# Fitting a minibinder to a bacterial four helix bundle protein

How does a small protein grip a surface that mixes oily and polar chemistry? The site on this target, a bacterial four helix bundle protein, sets aromatic rings and small alanines beside amides and charged groups. A binder must cover the nonpolar patches while leaving polar groups a partner or access to water. All structures and outcomes here are computed predictions, untested by experiment.

Target sequence: MRAARGSAERENNVGSDTGDGRREAGVIPRGKRDTSRKLDAAPAYSTRHLWRMRNLESFDAWKLGQDLATLADQLTLAPKLERHFALKDQIRRAALSIPANIAEGYALGTTPQFLRCLRISVGSTAELRSHLEIARRVHLIPEPDVSAGLNLCDRMLAVVIRLIRKLSR

Starting minibinder, 77 residues: MSKFDREAVEIVKNVLPHLLKVGRLYAVVYFAENVAENLPDDAVQALVDFFAADPRPGYQALAEYFREALEERARRR

This is the structural model for those sequences.
């Protein structure tokens, strides 16, 4: 990638506090790209990236990933899990990674990059499932709640694996 | 704005803030650039309005980016 690196240090100017704890340097996209290309001459081409953005199956996978991450976070509020700091942290980290990698792959705009990110999401979903099964076996999360989490993990795996196979053809 | 463009705007309103929140900086930059290059003016204006309505610095930065993209298009006409 041959990014125009001249004033690339603009990232440092944002310093925003978004409160999520990651590398929060704030993202100010570097100034405008040259738009003098043939976009105006080819209306269909102005929407090519949007075809990838409009892939409703991929967006539905992302929404399911958000639902799973939300449920998993709620499951970590179980009273018996209160002092199991390592397990709670691992559940939260695996869960958040699922939709984040789907979103990242979607945003990067090429099928190989999307597939790579989707495979990471599969791994994170399997990891989350493993942690929830442990919590179930040692009775840290009530059975109806943990069963809902395990079922949603299984749905997420099926959806993402199907999407990977479809995009790999 | 077409149905297609409204759906694209809805996806951007969900995915771009999520990427911003989780700190995926490369993805935010690539996505914002591709959105600004490929959506029509009214769709980009809707994104300006959406991001400008939220006081968080990351949202304000994106609103400014999209606003500048619209201004550049106007100068190129």
């Amino acid at each position: 990638m041959r990014a125009a690196r001249g004033s690339a240090e603009r990232e440092n100017n944002v310093g925003s506090d978004t409160g999520d704890g990651r590398r929060e340097a704030g993202v100010i996209p570097r100034g405008k790209r040259d738009t003098s290309r043939k976009l105006d001459a080819a209306p269909a081409y102005s929407t090519r990236h949007l075809w990838r953005m409009r892939n409703l199956e991929s967006f539905d996978a992302w929404k399911l990933g958000q639902d799973l991450a939300t449920l998993a976070d709620q499951l970590t509020l179980a009273p018996k899990l209160e002092r199991h700091f390592a397990l709670k942290d691992q559940i939260r980290r695996a869960a958040l990674s699922i939709p984040a990698n789907i979103a990242e792959g979607y945003a990067l705009g090429t099928t190989p990059q999307f597939l790579r990110c989707l495979r990471i999401s599969v791994g994170s979903t399997a990891e989350l499932r493993s942690h929830l099964e442990i919590a179930r076996r040692v009775h840290l999360i009530p059975e109806p709640d943990v069963s809902a989490g395990l079922n949603l993990c299984d749905r997420m795996l099926a959806v993402v694996i199907r999407l990977i196979r479809k995009l790999s053809r | 704005m077409s149905k297609f463009d409204r759906e694209a705007v809805e996806i951007v309103k969900n995915v771009l803030p999520h990427l911003l929140k989780v700190g995926r900086l490369y993805a935010v930059v690539y996505f914002a650039e591709n959105v600004a290059e490929n959506l029509p003016d009214d769709a980009v204006q809707a994104l300006v309005d959406f991001f400008a309505a939220d006081p968080r610095p990351g949202y304000q930065a994106l609103a400014e980016y999209f606003r500048e993209a619209l201004e550049e298009r106007a100068r190129r006409r």

Each trial mutates the reference, meaning the best design so far, and is compared with it.

## Trial 1: position 34

Binder N34, on helix 2, grazes target A107. Is N to L at position 34 a gain, a loss or a wash?

Result: A predicted loss, with no reliable binding pose. Leucine is similar in size, so the missing amide may be what matters.

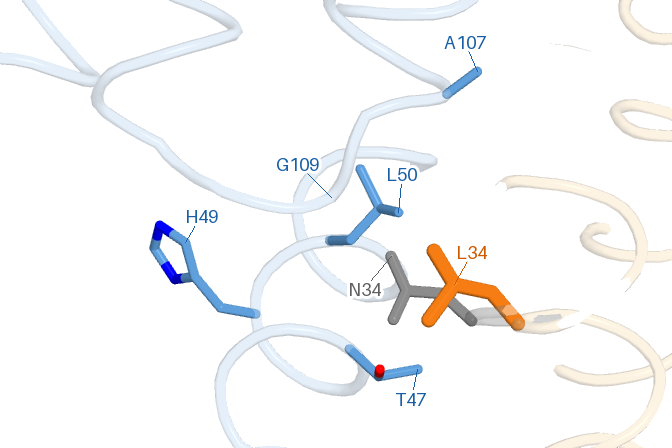
N to L at position 34 near target T47, A107 and G109, with the old side chain gray, the new orange and target residues blue. Here and below, any dashes link polar atoms that lie close in one sampled model; the discussion ignores those that don't recur across predictions.

## Trial 2: position 4

Binder F4, on helix 1, lightly touches target W51. True or false: F to R at position 4 costs binding.

Result: True, predicted binding falls sharply, and the binder cannot be placed reliably. A flexible, charged chain may be a poor substitute for a ring here.

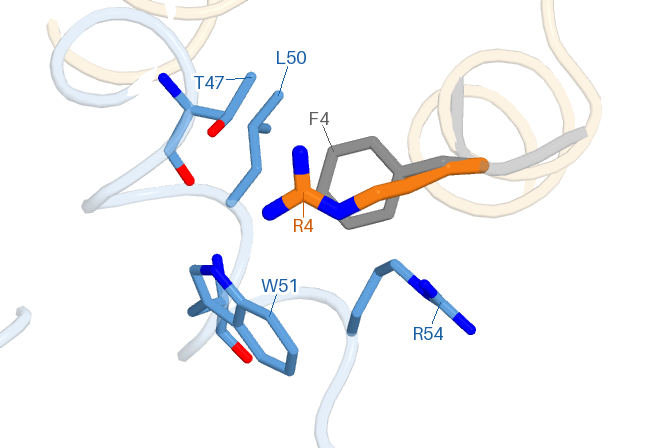
F to R at position 4, overlaid on the reference pose near target W51 and R54.

## Trial 3: position 7

Binder E7, on helix 1, has no consistent target contact. Does E to W at position 7 improve the binder?

Result: It appears not; modelled binding is far worse and the pose uncertain. No lost contact explains this, though tryptophan's bulk might crowd the interface.

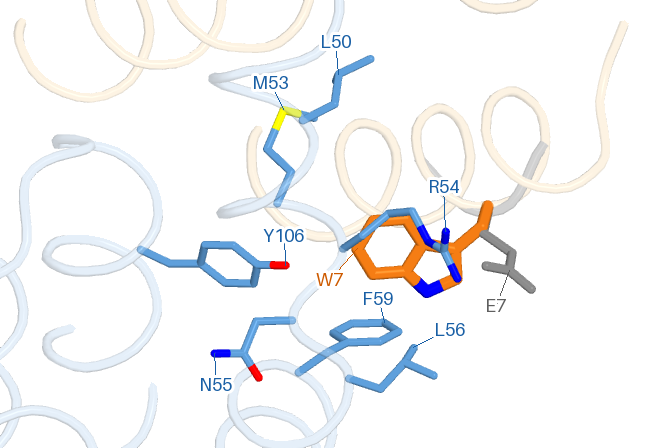
E to W at position 7, overlaid on the reference pose near target N55, L56 and F59.

## Trial 4: positions 8, 15 and 29

On binder helix 1, A8 has no steady partner, while V15 rests against target F59, W62 and A103. On helix 2, V29 skims target V27 and P29. What happens with A to N at position 8, V to F at position 15 and V to R at position 29?

Result: Predicted binding improves greatly, and this becomes the reference. N8 meets target W51 and hydrogen bonds to N55, F15 adds target Y106 to the valine's contacts, and R29 lies against target P29. The binder shifts, bringing its E7 onto target L56 and its V22 off target A100. A better filled aromatic patch and a new hydrogen bond could both help, but no single mutation can be credited.

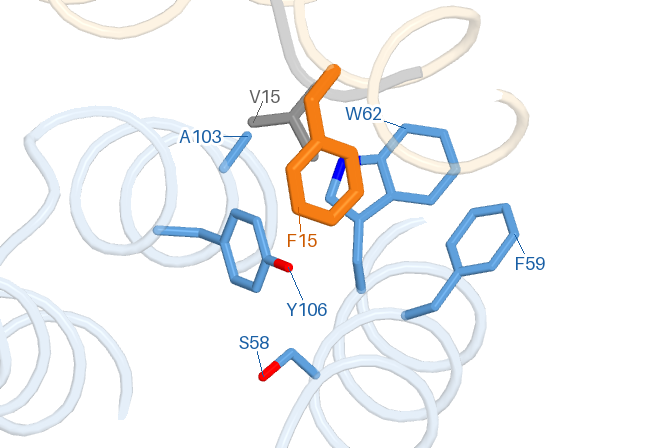
V to F at position 15 among target F59, W62, A103 and Y106.

## Trial 5: position 4

Binder F4 now leans on target R52. With F to S at position 4, is binding tightened or loosened?

Result: Much loosened in the prediction, with no dependable pose. Both long arginine and small serine fare badly, suggesting that this position needs a broad nonpolar face.

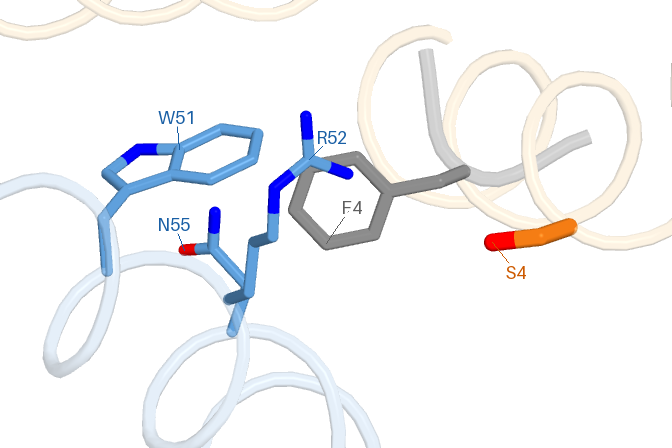
F to S at position 4 beside target W51, R52 and N55.

## Trial 6: positions 8, 29 and 34

Binder N8 contacts target W51 and N55, R29 meets target P29, and N34 brushes target A44, W51, A107 and G109. Take N to E at position 8, R to S at position 29 and N to Q at position 34: gain, loss or wash?

Result: A large predicted loss, leaving the pose unresolved. Disturbing the hydrogen bond to target N55 might contribute, but this trial cannot separate the three mutations.

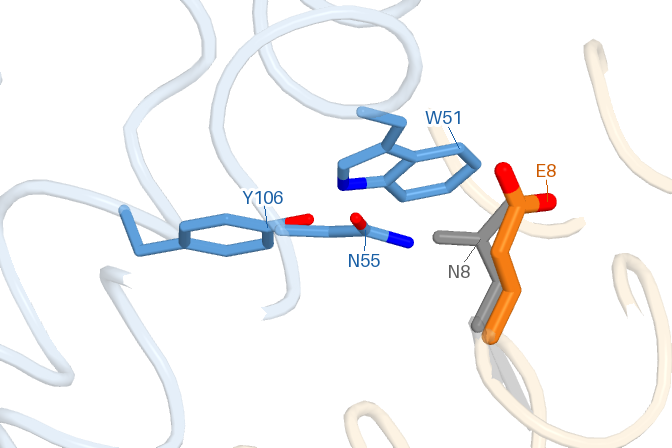
N to E at position 8, overlaid on the reference pose near target W51, N55 and Y106.

## Trial 7: position 33

Binder E33, on helix 2, makes no lasting target contact. True or false: E to H at position 33 costs binding.

Result: False; predicted binding is retained, and the reference stays. H33 grazes target L39 and A42, while a shift separates binder F4 from target R52 and binder Y65 from target P29. Position 33 seems peripheral enough to accept either residue.

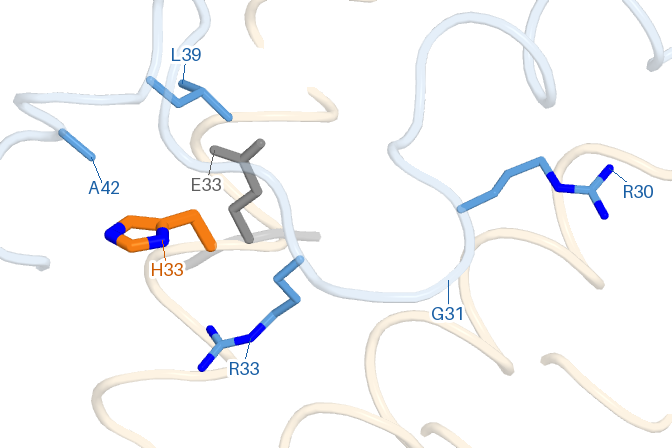
E to H at position 33 near target L39 and A42.

## Trial 8: position 34

Binder N34 sits just within reach of target A44, W51, A107 and G109. Is the binder improved by N to Q at position 34 alone?

Result: It appears not; computed binding worsens greatly, and no convincing pose emerges. This mutation could by itself account for trial 6. Leucine roughly keeps the size and glutamine keeps the amide, so the position probably needs both.

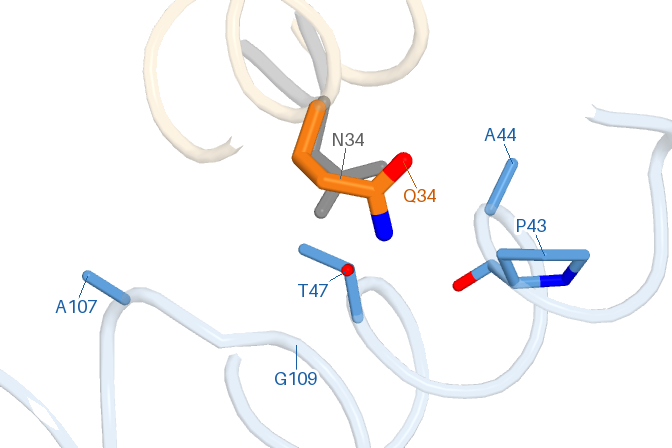
N to Q at position 34, overlaid on the reference pose near target A44, A107 and G109.

## Trial 9: position 21

Binder K21, on helix 1, has no regular partner on the target. What happens to binding with K to Q at position 21?

Result: Predicted binding improves, and Q21 joins the reference. The pose shifts, but glutamine finds no steady partner either, so the contacts do not explain the gain.

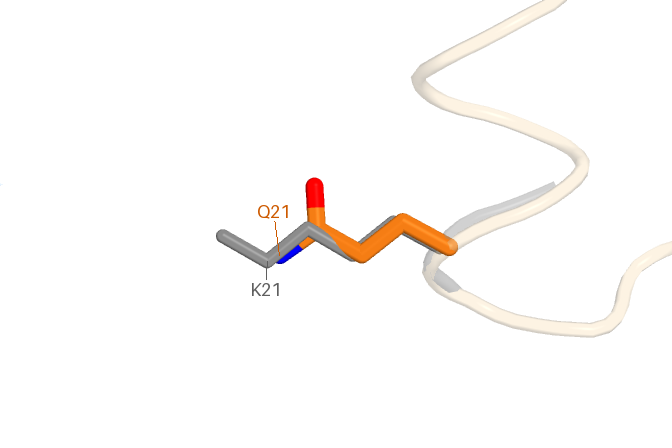
K to Q at position 21, with the old binder overlaid on the new pose and no target residue close enough to draw.

## Trial 10: position 65

In this reference, binder Y65, on helix 4, has no persistent target contact. Does Y to Q at position 65 tighten or loosen binding?

Result: Seemingly neither, as modelled, so Y65 stays. The binder moves and Q65 also lacks steady contact, suggesting that little depends on this ring.

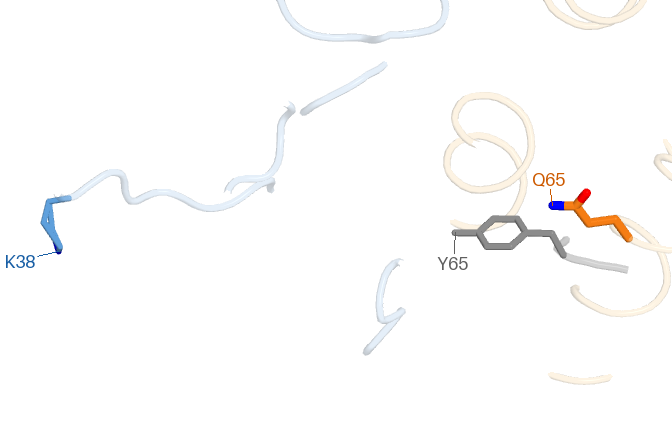
Y to Q at position 65 near target K38.

## Trial 11: positions 8, 24 and 29

Binder N8 engages target W51 and N55, the binder's loop residue R24 forms a salt bridge with target E104, and R29 skims target V27. Consider N to M at position 8, R to L at position 24 and R to Q at position 29: gain, loss or wash?

Result: A heavy predicted loss, without a trustworthy pose. Methionine and leucine cannot reproduce the hydrogen bond and salt bridge, a plausible cause, though each mutation's share is unknown.

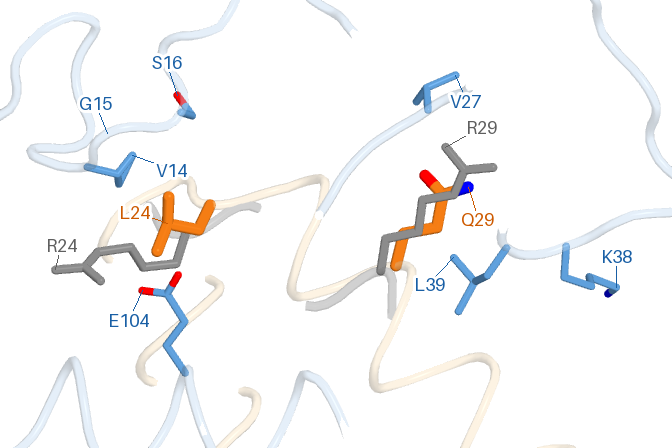
R to L at position 24 and R to Q at position 29, overlaid on the reference pose near target V27 and E104.

## Trial 12: positions 19, 24 and 39

Binder L19, on helix 1, covers target A103 and E104. In the binder's loops, R24 pairs with target E104 and L39 rests on target W51. True or false: L to G at position 19, R to H at position 24 and L to F at position 39 together cost binding.

Result: True, modelled binding drops steeply and placement becomes uncertain. Glycine may leave a gap, histidine may lose the salt bridge, and phenylalanine may crowd target W51; none is tested alone.

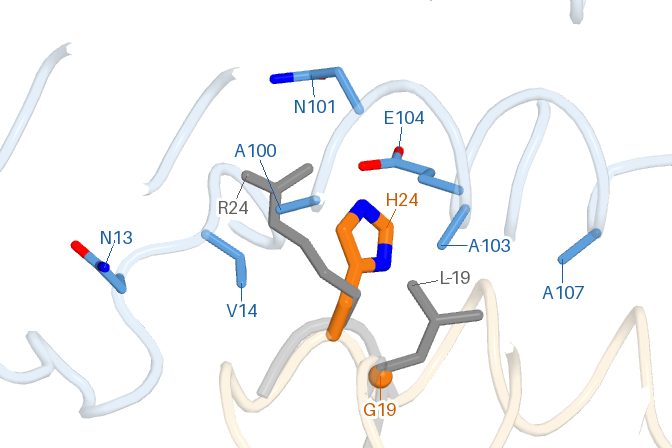
R to H at position 24 and L to G at position 19, overlaid on the reference pose near target A100, A103 and E104.

## Trial 13: position 14

Binder N14, on helix 1, lies against target F59 and W62. Is the binder improved by N to T at position 14?

Result: It appears not; predicted binding is far weaker. T14 touches the same rings in a shifted pose, so contacts alone give no explanation. Threonine's branching near the backbone may suit this helix poorly.

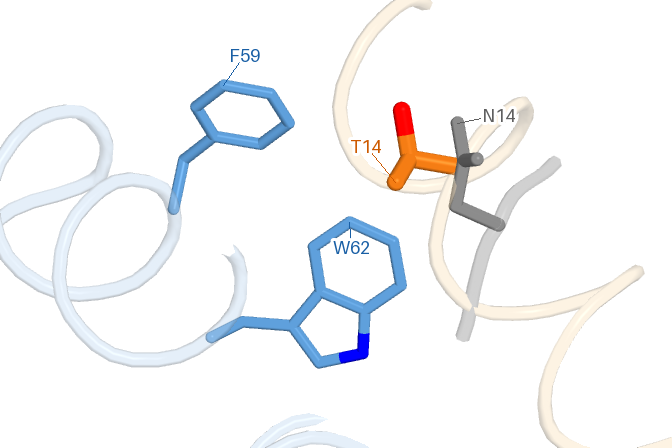
N to T at position 14 beside target F59 and W62.

## Trial 14: position 11

Binder I11, on helix 1, nestles among target N55, F59 and Y106. What happens with I to M at position 11?

Result: Binding is predicted to deteriorate. M11 keeps those partners, and a shift adds contacts from binder N34 to target T47 and binder V35 to target W51. Despite these additions, compact isoleucine may fit better than flexible methionine.

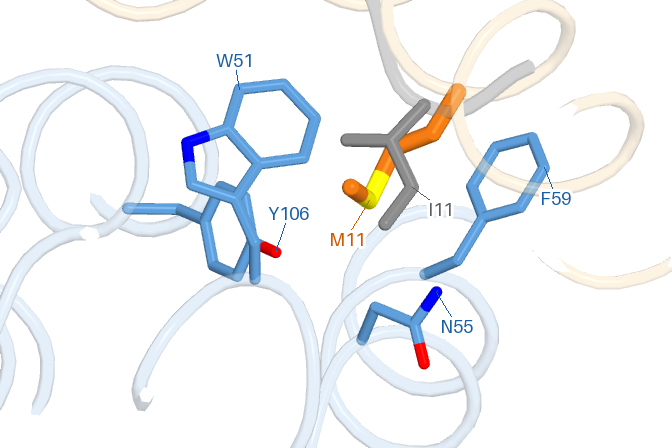
I to M at position 11 among target N55, F59 and Y106.

## Trial 15: position 30

Binder Y30, on helix 2, presses against target L39 and L108. With Y to K at position 30, is binding tightened or loosened?

Result: Tightened, according to the prediction, and K30 enters the reference. Lysine keeps the contact with target L108, plausibly through its hydrocarbon stem. The pose shifts and binder N34 gains a hydrogen bond to the backbone of target A107, which may explain the improvement.

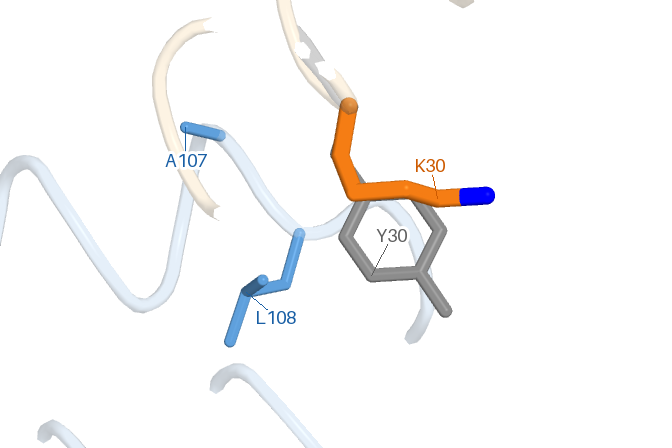
Y to K at position 30 near target A107 and L108, with the old binder overlaid on the new pose.

## Trial 16: position 28

Binder V28, on helix 2, only brushes target I28. Is V to L at position 28 a gain, a loss or a wash?

Result: A large predicted loss. L28 has no steady target contact, the pose moves, and binder N34 loses its hydrogen bond to target A107. The longer side chain may unsettle how helix 2 sits.

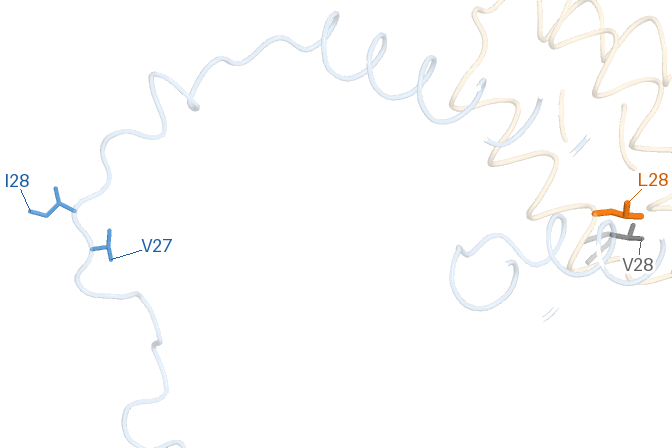
V to L at position 28 near target V27 and I28.

## What this target wants

The best design comes from trial 15 and is predicted to bind far better than the start, with a confidently modelled interface. It carries forward N8, F15, Q21, R29 and K30.

Final sequence: MSKFDRENVEIVKNFLPHLLQVGRLYAVRKFAENVAENLPDDAVQALVDFFAADPRPGYQALAEYFREALEERARRR

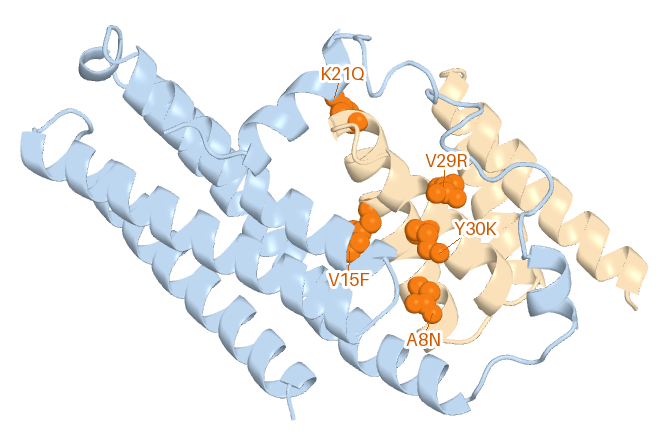
The final complex, target pale blue and binder pale orange, with side chains that differ from the start as orange spheres.

On binder helix 1, the predictions favor well-fitted nonpolar side chains: a ring at position 4 against target W51 and R52, isoleucine at 11 and phenylalanine at 15 against target F59 and Y106, and leucine at 19 over target A103. Beside target F59 and W62, position 14 prefers asparagine to threonine.

The favored design also supplies polar partners: binder N8 for target N55, H18 for target W62, R24 for target N101 and E104, and N34 for the target backbone at A107. Support is most direct for N34, since positions 8, 15, 19 and 24 change only in groups and H18 is never varied. The predictions also prefer lysine to tyrosine at binder position 30 and glutamine to lysine at 21, while 33 and 65 tolerate the replacements tried.

They argue against polar replacements for binder F4, tryptophan at 7, methionine at 11, leucine at 28, and lengthening or removing the amide at 34.